# Nanobody replacements against the KH domain of ribosomal protein uS3

The surface this nanobody covers combines an exposed beta-strand edge with a hydrophobic patch on neighbouring helices, bordered by charged side chains. It belongs to the KH type-2 domain of small ribosomal subunit protein uS3 from Anaplasma marginale.

Target sequence: LRSFVKKTFHHAAVSRVVIARKVDAVIINIHSARPGVIIGKKGTDIDRVKQKIAQMVNHDVELHIVEVK

Starting nanobody: QVQLVESGGGLVQAGGSLKVSCAASGRIDSDYFMAWFRQAPGKEREFVSGITASGTMLYADSVKGRFTISRDNTKNTVSLQMDSLKPEDTAVYYCAATSNYSGDVDEPSGLDYWGQGTQVTVSS

Here is the predicted structure of the unmutated complex.
């Protein structure tokens, strides 16, 4: 899962991916200096990736982007 | 035309909690990115947190783990729950939004609409 996220966003200056598994959700924290690149136009790129991750883990998924300066 | 109105600011002791809310009205579609910025005296306005229409959350590193953004699309309201508050969090908190974001949503120039701001003061 971590490698999929890093590959998907390799162009977005991702420094760290942190994954937390809760009872009813998987929380993925993506640390990036370029959070807008991750979101994409109107958020469509990140929504597509969120749906794919949800299928991979068979749970609800929360994506959190952490801006790194 | 979109109008943003903040509420919930106030005075709180360090270590305490406060929730600020932003109600959006006017022509809002499901594509709005909504965000909180803050400005302390003598400093530039800085990004705090944001949320996409689909629920993807953004946080500045300095507030991650202490602040939680949430969105109620049925009420067009975005809230910021602020826990473990520090005196350094003292600022005017501004709600902002854009439907035409192109990658700079963590910069003030990337947001089209702004609220009037609400004061949050954290005493030591």
């Amino acid at each position: 899962l971590r490698s999929f996220v890093k590959k998907t966003f390799h162009h977005a200056a991702v420094s760290r991916v942190v994954i937390a598994r809760k009872v009813d959700a998987v929380i993925i924290n993506i640390h990036s200096a370029r959070p807008g690149v991750i979101i994409g136009k109107k958020g469509t790129d990140i929504d597509r990736v969120k749906q794919k991750i949800a299928q991979m883990v068979n749970h609800d998924v929360e994506l959190h982007i952490v801006e790194v300066k | 035309q979109v109008q943003l109105v903040e509420s919930g600011g106030g005075l709180v002791q360090a270590g305490g909690s406060l929730k600020v809310s932003c109600a959006a009205s006017g022509r809002i579609d499901s594509d709005y990115f909504m965000a909180w910025f803050r400005q302390a005296p003598g400093k530039e306005r800085e990004f705090v947190s944001g949320i996409t229409a689909s629920g993807t959350m953004l946080y500045a590193d300095s507030v991650k783990g202490r602040f939680t953004i949430s969105r109620d699309n049925t009420k067009n309201t975005v809230s910021l729950q602020m826990d473990s508050l520090k005196p350094e969090d003292t600022a005017v908190y501004y709600c902002a939004a854009t439907s035409n974001y192109s990658g700079d949503v963590d910069e003030p120039s990337g947001l089209d609409y702004w609220g009037q701001g609400t004061q949050v003061t954290v005493s030591s």

All structures and outcomes here are computed predictions, untested by experiment. Numbering is sequential along each chain and follows no antibody scheme.

At the start, the binder's CDR2 pairs with the target strand through backbone hydrogen bonds to I65 and E67, while CDR3 lies against target P35 and I39. Each variant is made from, and compared with, the parent sequence, meaning the best design so far. All replacements are in the binder.

## S54V and T56I

In CDR2, S54 hydrogen-bonds to target D47, and T56 rests against target I46 and I65. What happens when both become hydrophobic?

The variant ranks about the same, and the parent sequence stays. V54 touches target D47 without the hydrogen bond, and I56 meets the same isoleucines as threonine. A gain at one position could be masking a loss at the other.

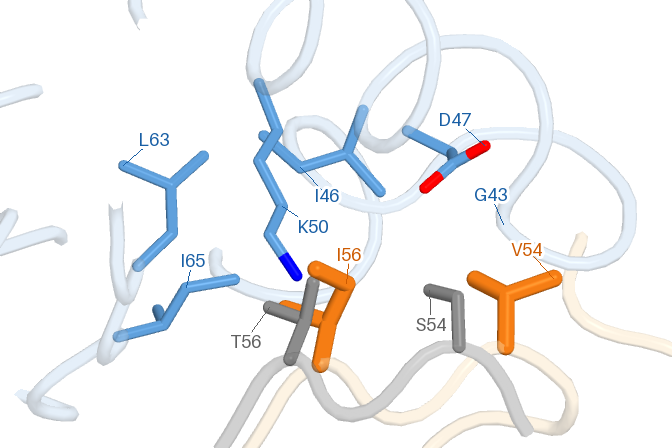
S54V and T56I near target I46, D47 and I65, with old side chains gray, new ones orange and target residues blue. Dashes in these pictures mark polar contacts in a single prediction; some don't hold up in repeat predictions, and the text doesn't count them.

## G55T and G103L

G55 in CDR2 has no stable contact, and G103 in CDR3 only grazes target G36. What comes of giving them side chains?

The modelled interface improves, and both replacements are carried forward. T55 brushes target K50, while L103 lies against target V37. Covering that hydrophobic helix residue may help, though the two effects cannot be separated.

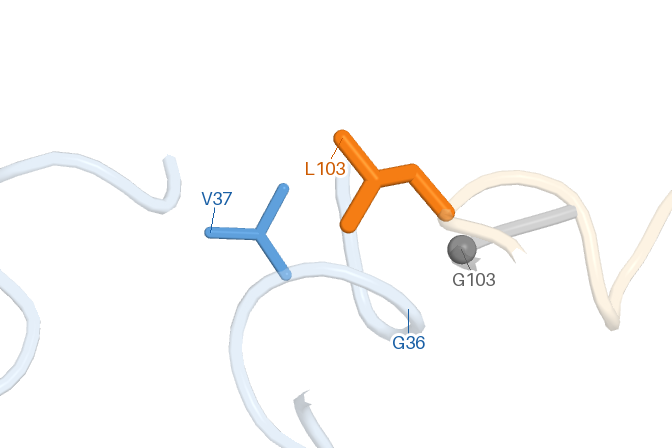
G103L beside target G36 and V37.

## M57K

M57 in CDR2 forms backbone hydrogen bonds with target L63 and I65 and leans on H64. How does lysine fare here?

The ranking is essentially unchanged, so methionine stays. K57 keeps the contact with target H64 and the backbone bond to I65, though not that to L63. Elsewhere, binder E107 gains a salt bridge to target K69, with no evident net benefit.

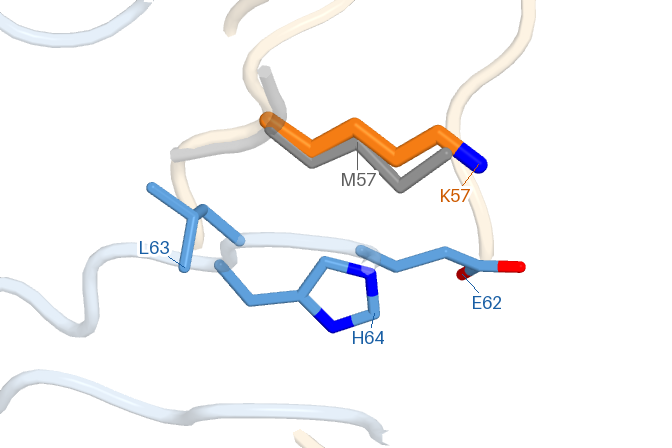
M57K beside target E62, L63 and H64.

## M57L and Y101I

M57 pairs with the target strand, while Y101 in CDR3 touches target I39, K41 and K42. What do branched aliphatic side chains do at these positions?

They leave the ranking about level, and neither is kept. L57 reproduces methionine's contacts, and I101 still reaches target I39 and K42. Such similar contacts may account for the similar result.

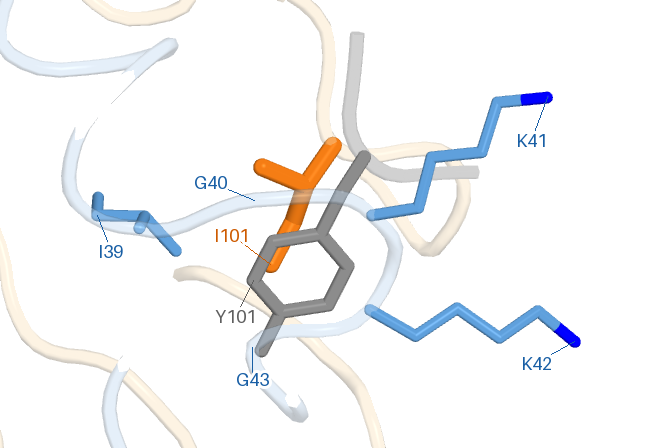
Y101I near target I39, K41 and K42.

## S54Y and T56K

S54 bonds to target D47, and T56 sits against target I46 and I65. What follows when tyrosine and lysine take their places?

The variant ranks far worse and is dropped. The binder cannot be placed reliably, so its contacts are unknown. Lysine may bring a charge into the hydrophobic patch, tyrosine may crowd the helix, or both.

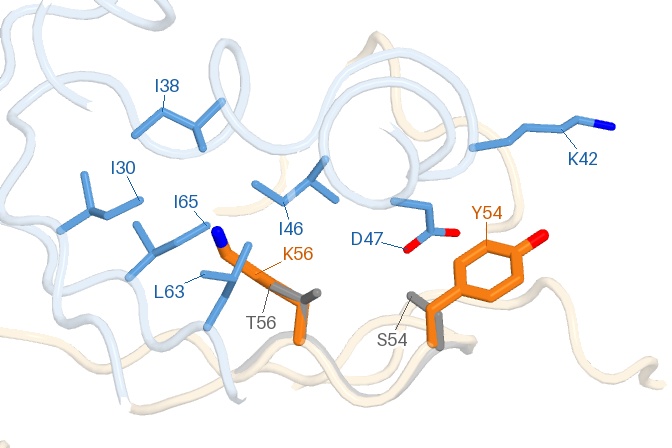
S54Y and T56K, laid onto the parent sequence's pose, near target I46, D47, L63 and I65.

## S54F and L58F

S54 has its hydrogen bond to target D47, and L58 in CDR2 contacts target P35 and I65. What if both become phenylalanine?

The modelled interface deteriorates, and the parent sequence stands. F54 rests on target D47 and makes a backbone hydrogen bond to K50, while F58 adds target I39 to leucine's contacts. Binder F33 also reaches target I39, and T55 bonds to target K50. These gains do not explain the decline; the lost serine bond or awkward ring bulk might.

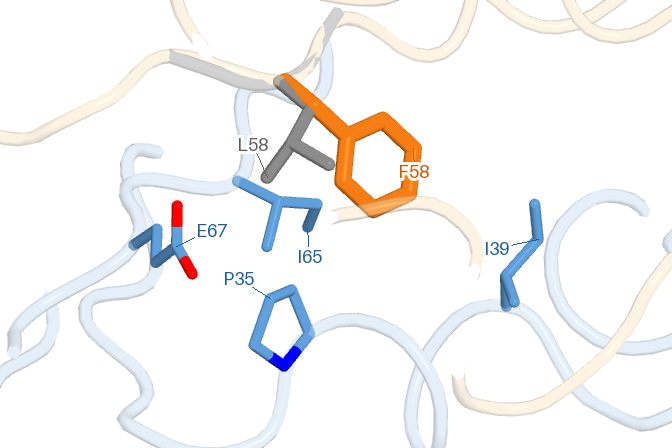
L58F among target P35, I39, I65 and E67.

## S99T and D106L

In CDR3, S99 skims target K42, and D106 touches target P35 and the similarly charged E67. How do threonine and leucine compare?

There is no appreciable change, and neither is adopted. T99 has no lasting contact, L106 keeps aspartate's neighbours, and binder T52 loses target I39. Any relief of charge repulsion appears small or offset.

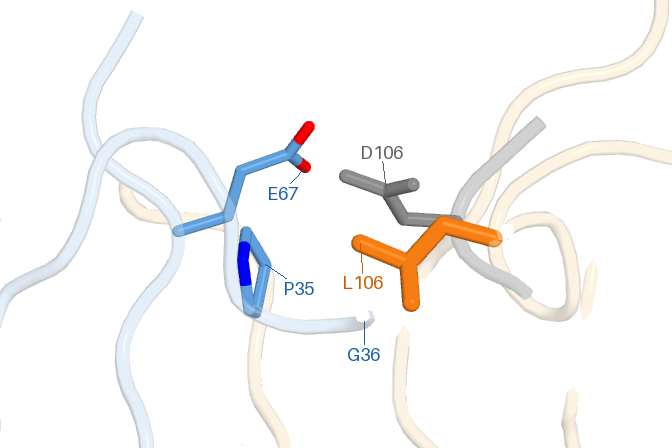
D106L near target P35, G36 and E67.

## T55D

T55 makes only glancing contact with target K50. Does a negative charge near that lysine matter?

The variant ranks much like the parent sequence, which keeps threonine. D55 forms no persistent contact, suggesting that a nearby opposite charge is not enough to make a salt bridge.

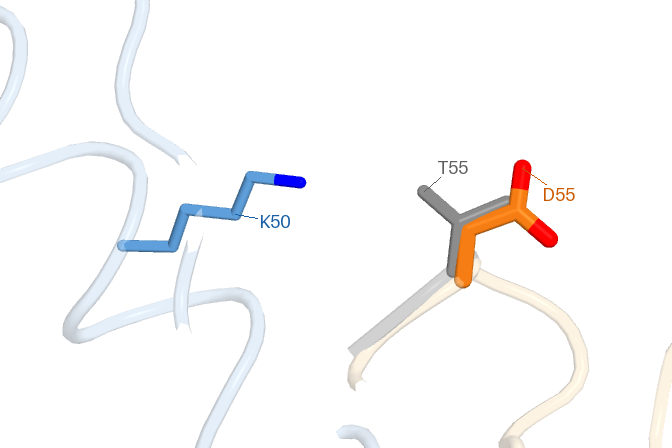
T55D and target K50.

## L58Y and L103R

L58 lies against target P35 and I65, and L103 against target V37. What is the effect of tyrosine and arginine, respectively?

The pair ranks far worse and is discarded, with no dependable pose to inspect. Tyrosine may fit poorly in the hydrophobic site, or arginine may be repelled by target R34, but neither cause is isolated.

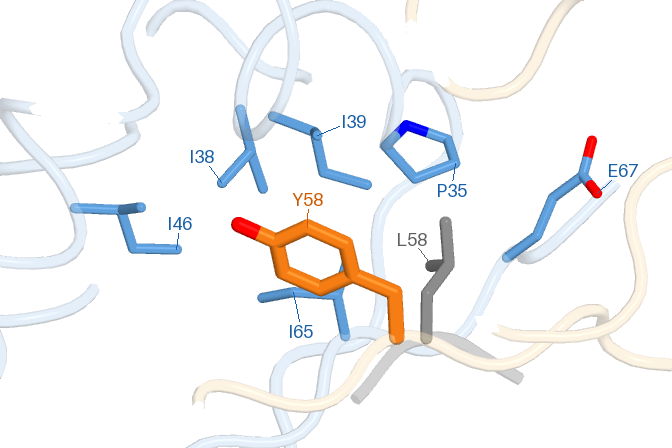
L58Y with target P35, I39, I46 and I65.

## D31N and S54G

D31 in CDR1 forms a salt bridge with target K42, and S54 bonds to target D47. What happens without that charge and that hydroxyl?

The ranking holds steady, and the parent sequence is retained. N31 loses the salt bridge and L103 leaves target V37. Meanwhile, the G54 backbone and T55 bond to target K50, and Y101 touches target G43. These new contacts may compensate for the losses.

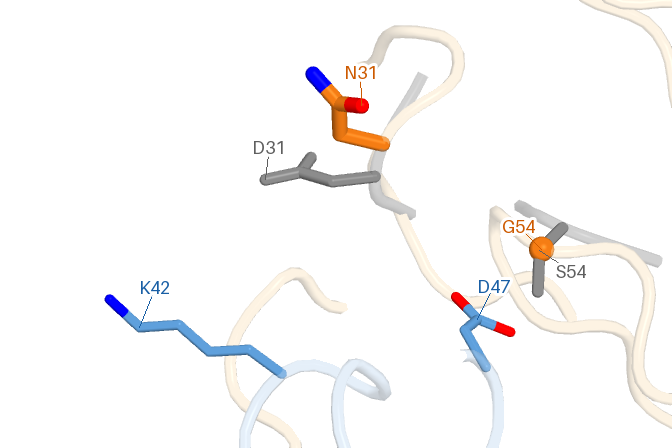
D31N and S54G with target K42 and D47.

## T56I and L103E

T56 contacts target I46 and I65, while L103 covers target V37. Where do isoleucine at 56 and glutamate at 103 lead?

This variant ranks better and becomes the parent sequence. I56 adds target L63 to its hydrophobic neighbours, and E103 forms a salt bridge with target R34 while still touching V37. Both changes suit their surroundings, but neither is tested alone, and T56I brings no net gain when paired with S54V.

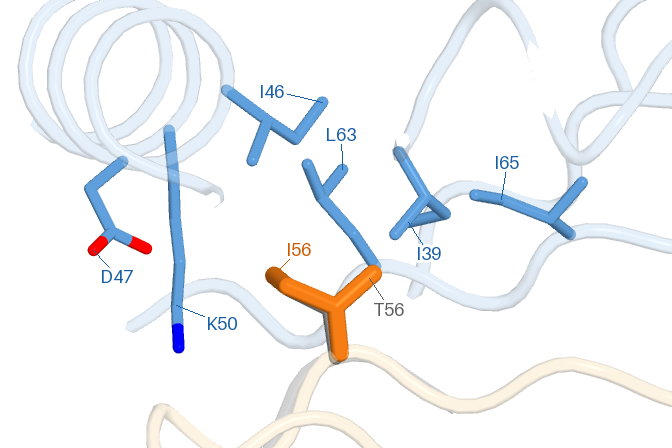
T56I among target I46, L63 and I65.

## I56E and M57F

I56 nestles among target I46, L63 and I65, and M57 lies along the strand by target H64. How does the design respond to glutamate and phenylalanine?

It ranks far worse, and both replacements are rejected. No trustworthy pose emerges. Burying a charge at 56 is a plausible cause, echoing the variant containing T56K, although phenylalanine may contribute.

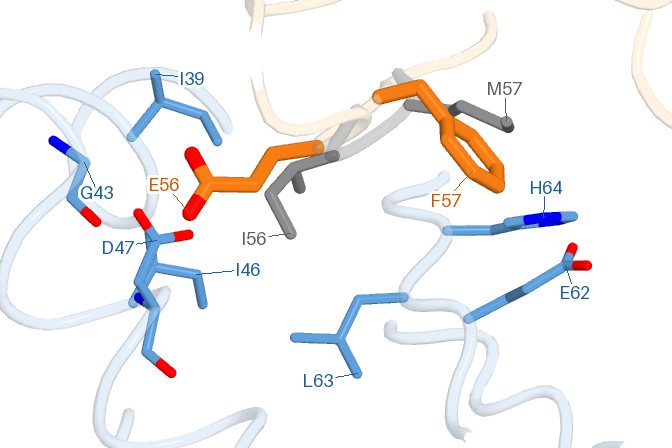
I56E and M57F, laid onto the parent sequence's pose, near target I46, D47, L63 and H64.

## M57R and Y59G

M57 pairs with the backbone of target L63 and I65, and Y59 in CDR2 with that of I65 and E67. What do arginine and glycine change?

The modelled interface deteriorates, so neither is kept. The backbone bonds persist, R57 gains a salt bridge to target E62, and L58 touches target P35. However, binder K64 loses its hydrogen bond to target H64, and D106 leaves target P35. Glycine may loosen the paired strand enough to outweigh the salt bridge.

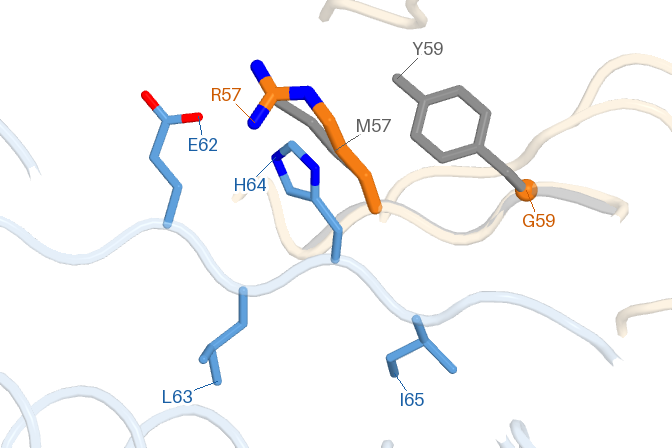
M57R and Y59G along target E62, L63, H64 and I65.

## I56H and Y101D

I56 occupies the patch of target I46, L63 and I65, and Y101 touches target I39 and K42. How do histidine and aspartate fare?

They rank worse, leaving the parent sequence in place. H56 contacts target I46, D47 and K50, hydrogen-bonding to D47. D101 touches target K41 and K42 and bonds to the K42 backbone. Binder D31 regains its salt bridge with target K42 and F33 meets target I39, but M57 loses its backbone bond to target L63. The polar gains probably fail to repay the lost hydrophobic contact and strand pairing.

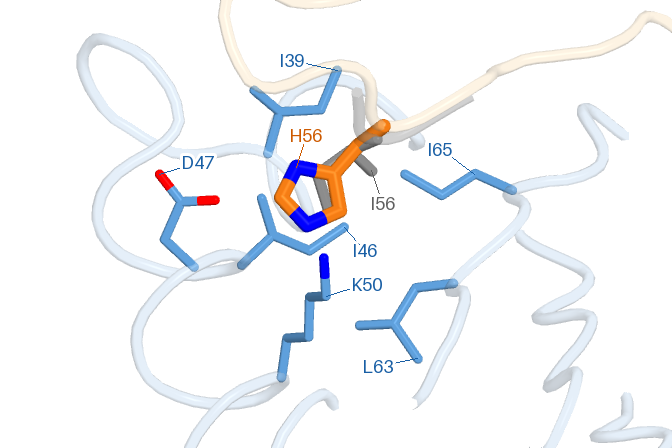
I56H near target I46, D47, K50, L63 and I65.

## M57Y

M57 rests on target H64 while its backbone pairs with the strand. What does tyrosine alone do here?

The modelled interface improves, and M57Y joins the parent sequence. Y57 keeps the backbone bonds and spans target E62 and H64, while binder Y59 now touches H64 too. The broad ring likely covers this face of the strand more fully.

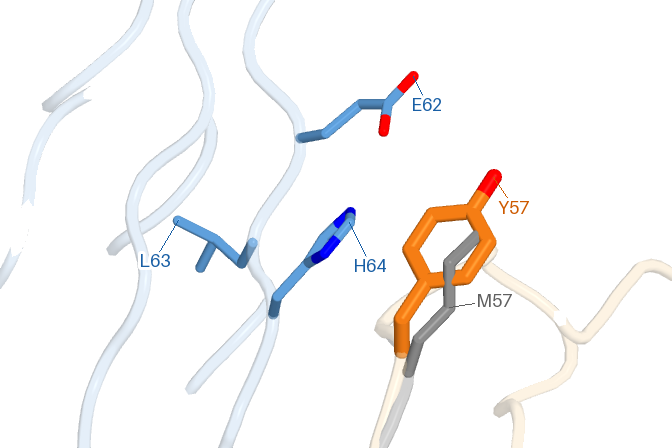
M57Y beside target E62, L63 and H64.

## Y101I

Y101 contacts target I39, K41 and K42. What happens with isoleucine as the only replacement?

The variant ranks better and is carried forward. I101 touches just target I39, where binder F33 gains contact and T52 loses it. Binder T55 bonds to target K50, and binder K64 settles against target H64. The smaller side chain may let the binder seat more snugly. The earlier level result with Y101I involves M57L and a different parent sequence, so the benefit seems to depend on context.

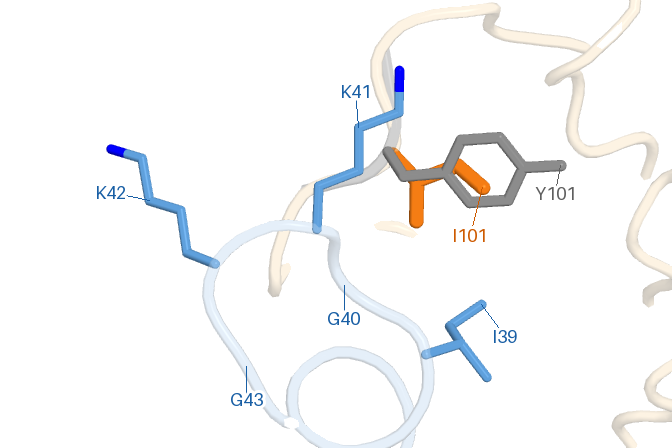
Y101I beside target I39, G40, K41 and K42.

## Y57K

Y57 lies across target E62 and H64. How does lysine compare next to that glutamate?

Lysine ranks worse, so tyrosine stays. K57 preserves the backbone bonds and the contact with target H64 but does not engage E62. Binder T55 loses its bond to target K50, and binder K64 no longer rests against target H64. Since lysine and methionine rank alike earlier, losing the ring's coverage is the likely cost.

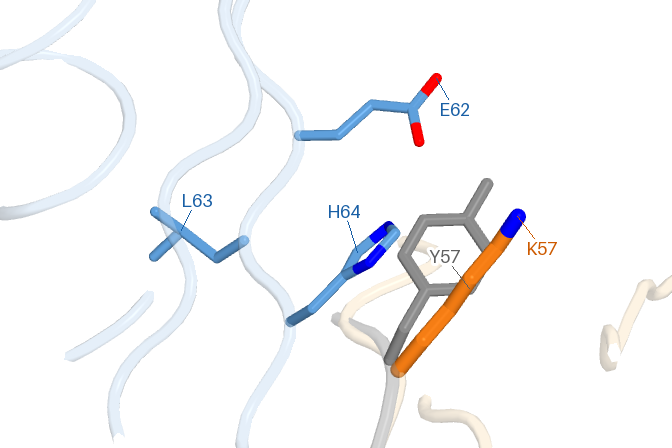
Y57K beside target E62, L63 and H64.

## G55T, T56I, M57Y, Y101I and G103E together

The best design overall carries these replacements. It ranks far better than the starting nanobody, and its interface is predicted with confidence.

Its sequence is: QVQLVESGGGLVQAGGSLKVSCAASGRIDSDYFMAWFRQAPGKEREFVSGITASTIYLYADSVKGRFTISRDNTKNTVSLQMDSLKPEDTAVYYCAATSNISEDVDEPSGLDYWGQGTQVTVSS

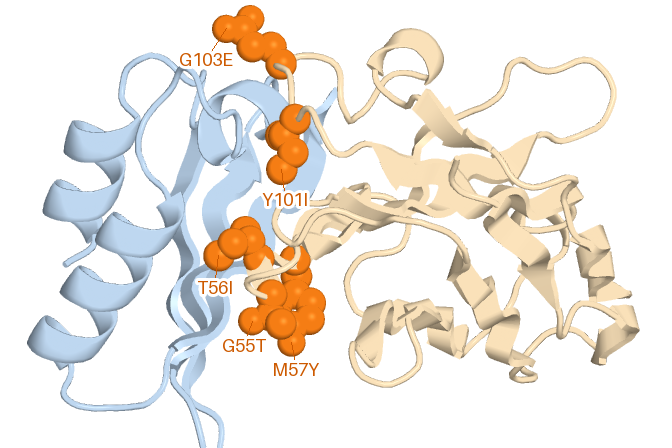
The whole complex, with the target pale blue, the binder pale orange and side chains that differ from the start as orange spheres.

## What does this target want from a binder?

The predictions favor a binder that extends the target's sheet, with the backbone of binder positions 57, 59 and 61 bonding to target L63, I65 and E67. Tyrosine is the preferred side chain among those tried at 57, covering target E62 and H64 with support from binder Y59 and K64.

Beside the strand, they favor aliphatic side chains: binder I56 against target I46, L63 and I65, L58 against target I39 and I65, and, in this setting, I101 against target I39. Polar residues suit the rim, where binder S54 and T55 bond to target D47 and K50, and binder E103 pairs with target R34.

The predictions argue against charge or histidine at binder position 56, aromatic rings at 54 and 58, glycine at 59, aspartate at 101 and arginine at 103, although each warning comes from paired replacements. An added salt bridge does not by itself assure better predicted binding; the favored designs keep both the strand pairing and the hydrophobic cover intact.